An antibody Fv against Enhancing lycopene biosynthesis protein 1

The surface covered by this antibody was built around a helical stretch of Enhancing lycopene biosynthesis protein 1, from Enterobacteriaceae, with neighbouring loops and strands presenting a mixture of aromatic and charged side chains. All structures and binding outcomes described here were computed, not measured.

Target sequence: MNWEIKNMLVCPDSGTAYAVAASPGDLDIIVWYKGSYFLRPGNMLTTSDLGLFVNGRQRDIELISCFPYTNSLWLYFQVRTECPGNNNQLLTNCPCEARCLFPYCPYGVPHNTPCLVT

Starting Fv: VH: QVQLKESGPGLVAPSQSLSITCTVSGFSLAYYNISWIRQPPGKGLEWLGVIYRNGYKEYNSAFLSRLSISKDNSKSQVFLKMNSLQTDDTAIYYCVRHIFNALDVWGAGTTVTVSS VL: DVLMTQTPLSLPVSLGDQASISCRSSQSLDLFPEFTFLEWYLQKPGQSPQLLIYKVSNRASGVPDRFSGSGSGTDFTLKINRVEAEDLGLYYCFQSTLATFTFGGGTKLEIK

The two are predicted to dock like this:
């Protein structure tokens, strides 16, 4: 089964992530997952008995749950997952890295920048 | 240093509109959600609404018909407008920053008195 | 809307006592894992509220370990071991799991 990833969110306070996945002729789903690999728009996700493949390579992705896509459910997750990168406004540093559970930033931003909140 | 400062009219007549400006410093409104909260004299806290970092808004259902929240990221300002004020709208009004949905940093508040 | 019922309304204590404050929601706040946004705030006289506990049980930075939060579903508790004079004031629970976001009615912690 092949899915095109249309959107992504990361949840820094849980260390988990969400993606919108689409397949021709099927309803879109929201995938909730964890692991060391983050699904990005344009990725092709293949599900098989051998594991999860992204663009033909096996990746460390553990599915937690799936939800039927609706605009309102995606908006709920979007506004409550507080990573600046989820809004495409990430700059060269992360303002809240001290509260982020990701050992490496899913958006490639250095964790060494001081958080503005204490 | 993260700060939020409310600036409001102080005294407003009944049936008039309230406008309060929250000026923030030390962080970007593009990255953080901001709530408005009020506290009537001698009473508890009441959540009025939130403006999310992406510009979307949610309001307390009791205020939907008369409350508006907006912001200008380039000016570091968040705006509260409330129409049709009555005497029971007398309160201290706070703007408050969210972090991981918690209300982490509060402004000092501005007192609004609705009286003839 | 989610109604937050906070008890007691007033809690007189002696310094050094344990205090316990209850917050009950009209709906479960455990809608999605990792999205149980239930917080506790302290408002000292003449001050803006300050965050004590977030996501049910996590202490905010600088909050003494005598404060602890617990609960799930509809029932949540703030405990204060060995109450100190600086702990006196108004305590509020708050949920931001579901809009409209709602505060509890408040609990005044005061000396007997």
């Amino acid at each position: 089964m092949n899915w095109e990833i249309k959107n992504m969110l990361v949840c820094p306070d849980s260390g988990t992530a969400y993606a919108v996945a689409a397949s021709p002729g099927d309803l879109d789903i929201i995938v909730w997952y964890k692991g060391s690999y983050f699904l990005r728009p344009g990725n092709m996700l293949t599900t098989s008995d051998l594991g999860l493949f992204v663009n033909g390579r096996q990746r460390d992705i553990e599915l937690i749950s799936c939800f039927p896509y609706t605009n309102s459910l995606w908006l709920y997750f979007q506004v409550r997952t507080e990573c600046p990168g989820n809004n495409n406004q990430l700059l060269t540093n992360c303002p809240c890295e001290a509260r982020c559970l990701f050992p490496y930033c899913p958006y490639g931003v250095p964790h060494n920048t001081p958080c503005l909140v204490t | 240093q993260v700060q939020l400062k409310e600036s409001g009219p102080g005294l407003v007549a009944p049936s008039q509109s309230l406008s309060i400006t929250c000026t923030v410093s030390g962080f970007s409104l593009a990255y953080y959600n901001i709530s408005w909260i009020r506290q009537p004299p001698g009473k508890g806290l009441e959540w009025l609404g939130v403006i999310y970092r992406n510009g979307y808004k949610e309001y307390n259902s009791a205020f939907l018909s008369r409350l508006s929240i907006s912001k200008d990221n380039s000016k570091s300002q968040v705006f509260l407008k409330m129409n049709s004020l009555q005497t029971d709208d007398t309160a201290i009004y706070y703007c408050v920053r969210h972090i991981f949905n918690a209300l982490d940093v509060w402004g000092a508040g501005t007192t609004v008195t609705v009286s003839s | 809307d989610v109604l937050m019922t906070q008890t007691p309304l007033s809690l007189p204590v002696s310094l050094g006592d344990q205090a316990s404050i209850s917050c009950r929601s009209s709906q479960s706040l455990d809608l999605f894992p990792e999205f149980t946004f239930l917080e506790w705030y302290l408002q000292k006289p003449g001050q803006s509220p300050q965050l004590l506990i977030y996501k049910v049980s996590n202490r905010a930075s600088g909050v003494p370990d005598r404060f602890s939060g617990s609960g799930s579903g509809t029932d949540f508790t703030l405990k204060i071991n060995r109450v100190e004079a600086e702990d006196l004031g108004l305590y509020y629970c708050f949920q931001s799991t579901l809009a409209t976001f709602t505060f509890g009615g408040g609990t005044k912690l005061e000396i007997k």

Antibody residues are marked HC (heavy chain) or LC (light chain) and numbered sequentially along each chain; unmarked residues belong to the target. Each mutant was compared with the parent sequence, meaning the best design up to that point.

HC F27W+F100H produced a large predicted gain and became the parent sequence. In CDR-H1, HC Trp27 brushed Glu97, where the phenylalanine had made no lasting contact. In CDR-H3, HC Phe100 had packed against Pro12, Asp13, Glu82 and Arg99, with a backbone hydrogen bond to Glu82, whereas the histidine only grazed Asp13, Glu82 and Ala98. Histidine may suit such charged surroundings better, but the thinner contacts did not explain the gain, and neither mutation was tested alone.

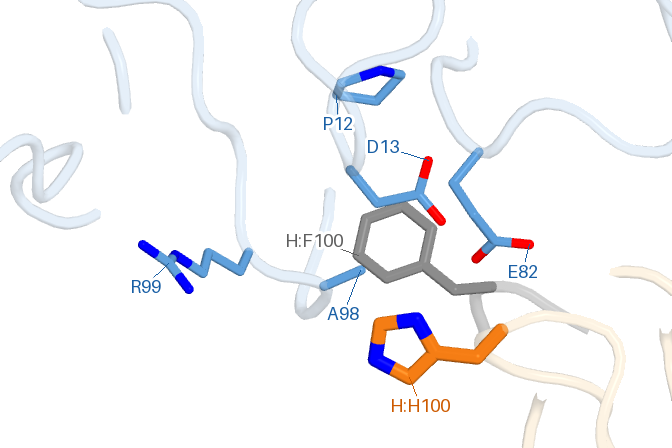
HC F100H (old side chain gray, new orange) is shown with target residues Pro12, Asp13, Glu82, Ala98 and Arg99 (blue). In every panel, a dashed line is a polar contact in that particular model; the text goes by what most predictions agree on, which may be fewer bonds.

HC R97K ranked about level with the parent sequence and was not kept. Lysine preserved the salt bridge from CDR-H3 to Glu97, suggesting that either positive side chain could serve.

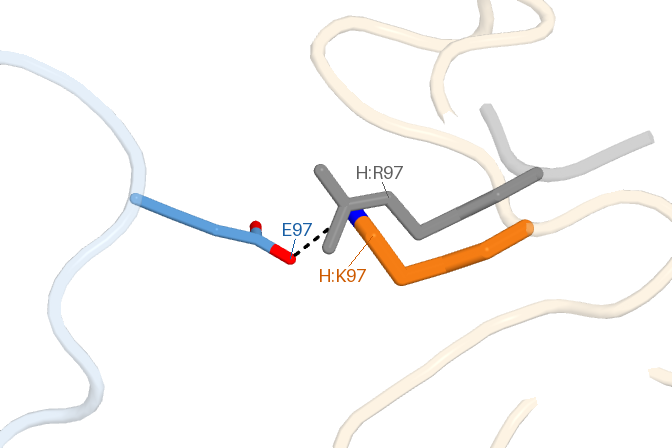
HC R97K is shown with Glu97.

HC Y52D+N101E with LC F35T ranked far lower. In the parent sequence, HC Tyr52 rested on Val79, HC Asn101 packed against Arg80 and hydrogen-bonded to its backbone, and LC Phe35 lay against Tyr18, Tyr76, Phe77, Arg80 and Thr81. The mutant could not be placed reliably on the target. Removing two rings and adding two charges probably spoiled the fit around the helix.

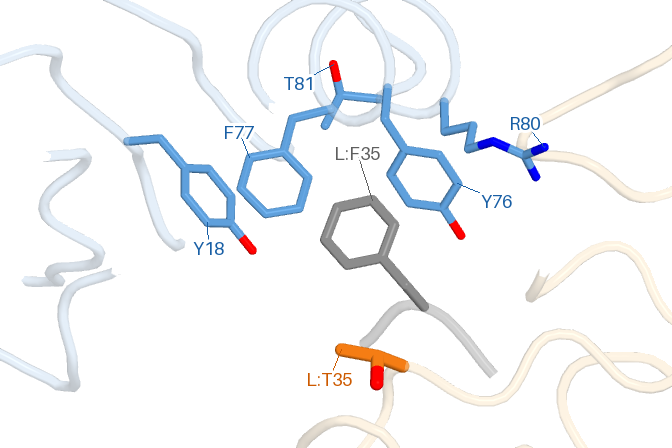
LC F35T, overlaid on the parent pose, is shown with Tyr18, Tyr76, Phe77, Arg80 and Thr81.

HC Y31F left the prediction essentially unchanged and was set aside. The new CDR-H1 ring covered Pro84, Gln89 and Pro95 as before and also reached Leu91, so the tyrosine hydroxyl appeared dispensable.

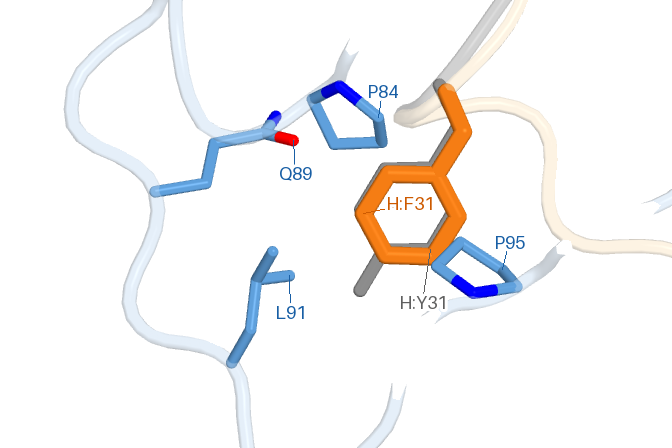
HC Y31F is shown with Pro84, Gln89, Leu91 and Pro95.

HC E58Y came out behind in the prediction. The CDR-H2 glutamate had only skimmed Arg80 in this parent sequence, and tyrosine found no steady partner. HC Tyr32 lost its packing on Glu97, although HC His100 gained contacts. The bulky ring may have been awkward here, but the contacts gave no clear cause.

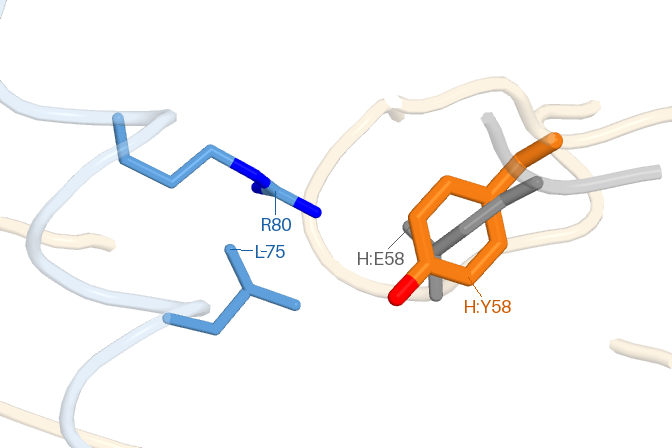
HC E58Y is shown with Leu75 and Arg80.

HC Y32G with LC F37A+T97L gave a predicted loss. Glycine gave up the packing and hydrogen bond that HC Tyr32 had made with Glu97, and alanine no longer reached Arg80 as LC Phe37 had. LC Leu97 retained the backbone hydrogen bond to Tyr76. HC Asn33 and HC Asn101 also lost their bonds to the helix backbone, so the two truncations plausibly loosened the wider interface.

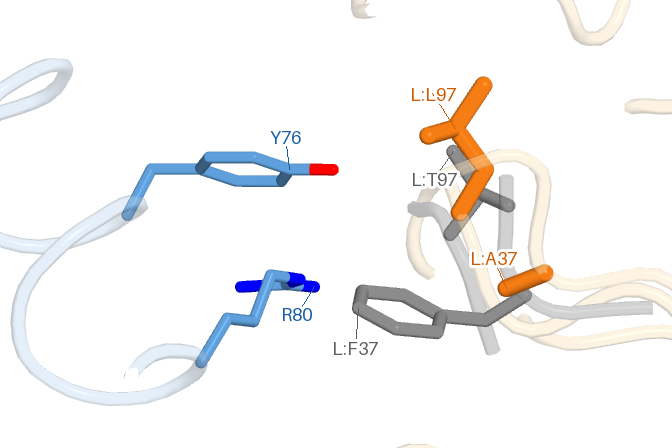
LC T97L and LC F37A are shown with Tyr76 and Arg80.

HC N101Y with LC F32D fell far behind in the prediction, and no dependable pose emerged. Tyrosine replaced the small amide that had bonded to the Arg80 backbone, while aspartate replaced a CDR-L1 ring lying on Phe67, Leu73 and Phe77. Crowding at the first site or a charge against the hydrophobic second site could each have been responsible.

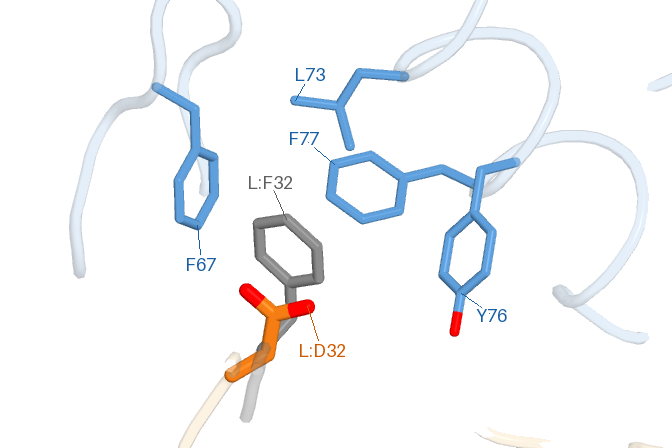
LC F32D, overlaid on the parent pose, is shown with Phe67, Leu73, Tyr76 and Phe77.

LC S96I+F101L ranked lower. In CDR-L3, isoleucine kept the serine's backbone hydrogen bond to Arg80, but leucine scarcely reached that arginine, on which LC Phe101 had packed. The salt bridge from LC Lys55 to Asp13 disappeared too. Added bulk at one position or the missing ring at the other may have shifted the light chain.

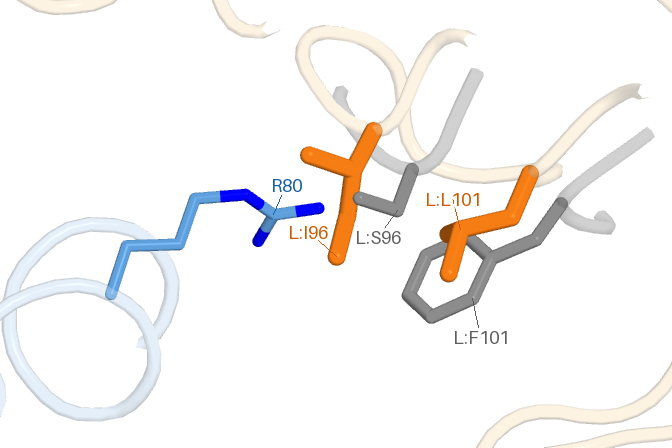
LC S96I+F101L is shown with Arg80.

HC R53M brought a predicted gain and was carried forward. The CDR-H2 arginine had hydrogen-bonded to Asn87 and to the backbone of Gln78 and Thr81. Methionine instead packed on Glu82, Cys83, Pro84 and Asn87, while HC Asn54 picked up a hydrogen bond to Asn87. A flexible nonpolar chain apparently suited this patch, perhaps because it avoided the cost of burying a charge. The gain came despite loss of the salt bridge from HC Arg97 to Glu97.

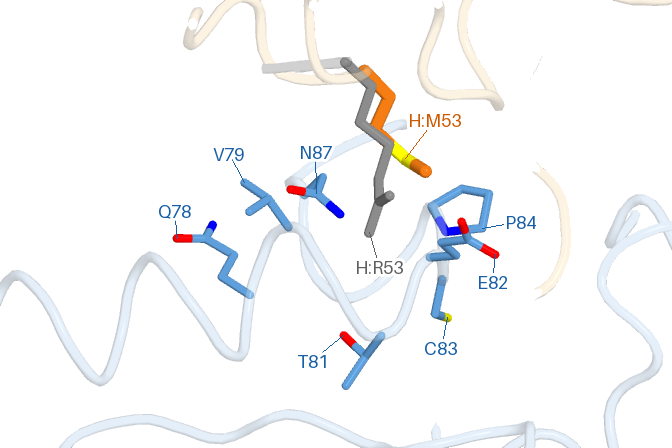
HC R53M is shown with Gln78, Val79, Thr81, Glu82, Cys83, Pro84 and Asn87.

HC Y32R+E58N with LC F37L came out ahead in the prediction and became the next parent sequence. Where HC Tyr32 had hydrogen-bonded to Glu97, arginine formed salt bridges with both Glu82 and Glu97 and bonded to the Glu82 backbone. HC Asn58 gave up the glutamate's marginal contact with Arg80, and LC Leu37 continued to pack on that arginine. HC Arg97 also regained its salt bridge. Charge pairing with the two glutamates was an attractive explanation, although no mutant isolated it.

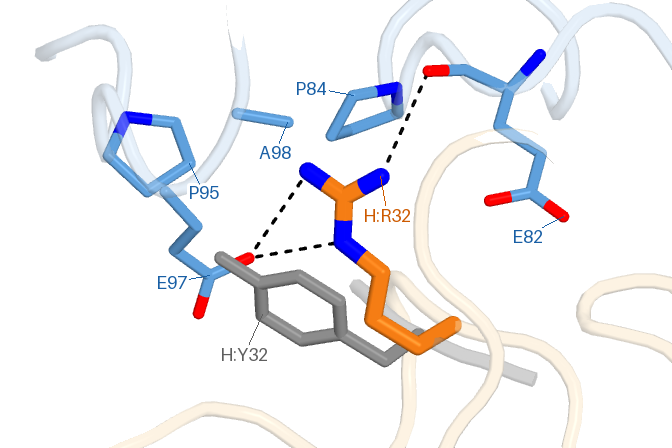
HC Y32R is shown with Glu82, Pro84, Pro95, Glu97 and Ala98.

LC E34S+A99Q made no appreciable difference to the ranking and was dropped. Serine lost the glutamate's hydrogen bond to Ser14 and its packing on Trp32, while glutamine, like alanine before it, only grazed Arg80. Both positions seemed tolerant.

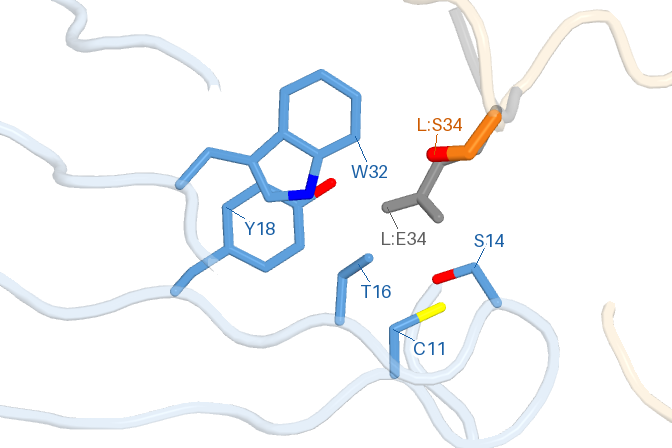
LC E34S is shown with Cys11, Ser14, Thr16, Tyr18 and Trp32.

HC M53T+N54L with LC L37D led to a large predicted loss. Threonine exchanged the methionine's packing on Pro84 and Asn87 for a hydrogen bond to Asn87, and HC Leu54 packed on Gln78 and Asn87, which asparagine had touched lightly. LC Asp37 formed a salt bridge with Arg80, but HC Asn101 lost its bond to that residue's backbone and HC Arg97 lost its salt bridge. The new polar contacts apparently could not offset the lost packing and bonds.

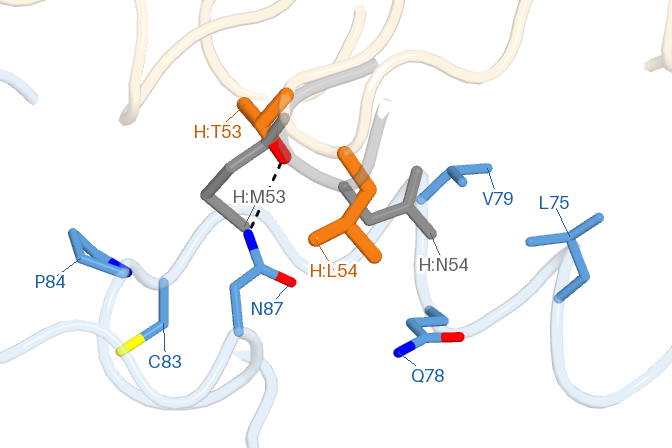
HC M53T+N54L is shown with Leu75, Gln78, Val79, Cys83, Pro84 and Asn87.

HC H98N ranked below the parent sequence. Both side chains made only slight contact with Glu82, yet the mutant lacked the bonds from HC Asn33 to Glu82 and from HC Arg97 to Glu97. The histidine may therefore have acted indirectly, supporting the shape of CDR-H3.

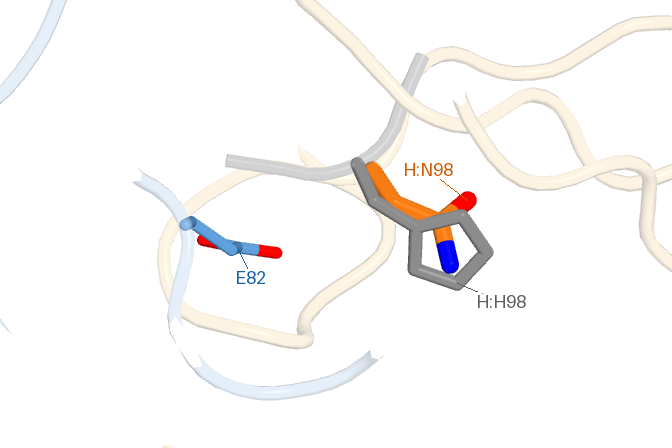
HC H98N is shown with Glu82.

LC P33L was neutral in the prediction and was not adopted. Proline had packed on Trp32 and leucine merely brushed it, suggesting that this CDR-L1 contact contributed little.

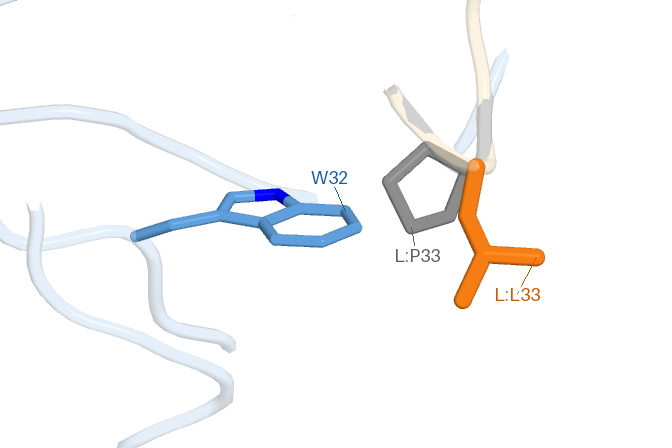
LC P33L is shown with Trp32.

LC S96G+F101Y came out about even, leaving the parent sequence in place. Glycine retained the backbone hydrogen bond to Arg80, and tyrosine touched Arg80 as lightly as phenylalanine now did. Unlike the isoleucine and leucine pair, this combination kept one residue small and the other aromatic, which may explain its acceptance.

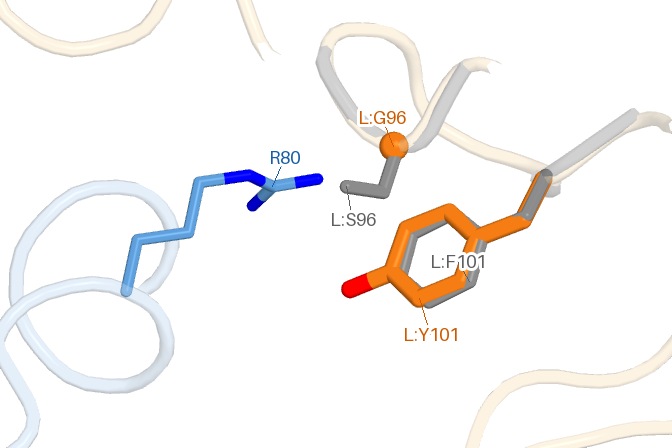
LC S96G+F101Y is shown with Arg80.

HC Y31N yielded neither a predicted gain nor a loss and was not retained. Asparagine kept only Pro84 of the tyrosine's partners, leaving Gln89, Leu91 and Pro95. Even this broad ring contact thus appeared to count for little.

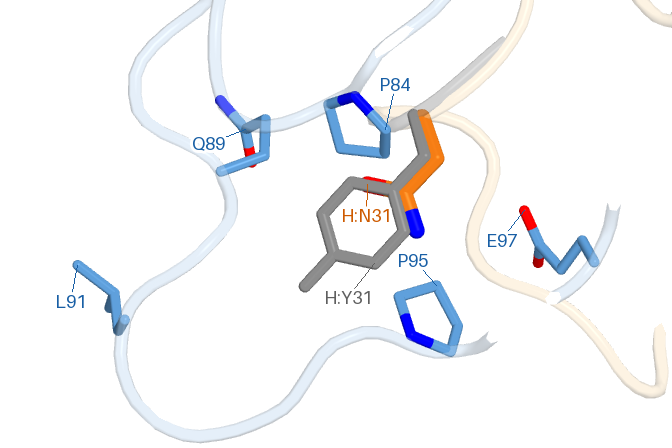
HC Y31N is shown with Pro84, Gln89, Leu91, Pro95 and Glu97.

The best design overall combined HC F27W+Y32R+R53M+E58N+F100H with LC F37L. It ranked far higher than the starting Fv, and its interface was predicted with confidence.

Final Fv: VH: QVQLKESGPGLVAPSQSLSITCTVSGWSLAYRNISWIRQPPGKGLEWLGVIYMNGYKNYNSAFLSRLSISKDNSKSQVFLKMNSLQTDDTAIYYCVRHIHNALDVWGAGTTVTVSS VL: DVLMTQTPLSLPVSLGDQASISCRSSQSLDLFPEFTLLEWYLQKPGQSPQLLIYKVSNRASGVPDRFSGSGSGTDFTLKINRVEAEDLGLYYCFQSTLATFTFGGGTKLEIK

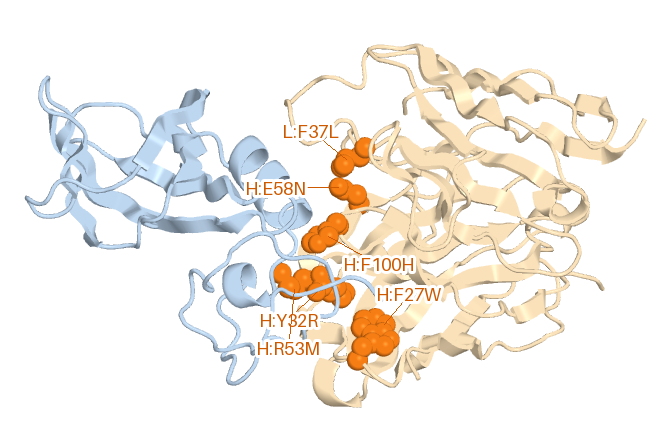
The final complex is shown with the target pale blue, the antibody pale orange and the mutated side chains as orange spheres.

Taken together, the predictions favored a binder that enclosed the helix bearing Arg80. Aromatic side chains at LC 32 and 35 covered Phe67, Leu73, Tyr76 and Phe77, HC Tyr52 covered Val79, and the small amides HC Asn33 and HC Asn101 bonded to the target backbone. Arg80 was best met by nonpolar packing at LC 37 and backbone hydrogen bonds from CDR-L3. Glu82 and Glu97 suited positive side chains at HC 32 and 97, and the Pro84 and Asn87 patch suited methionine at HC 53. Histidine was preferred at HC 98, and HC Trp27 and HC His100 were favored as a pair.

HC 31 and LC 33, 34 and 99 tolerated the changes tried. The predictions disfavored tyrosine at HC 58 and, on evidence from combined mutations, acidic residues in place of hydrophobic ones around the helix, replacement of HC Asn101, and truncation of HC 32 and LC 37.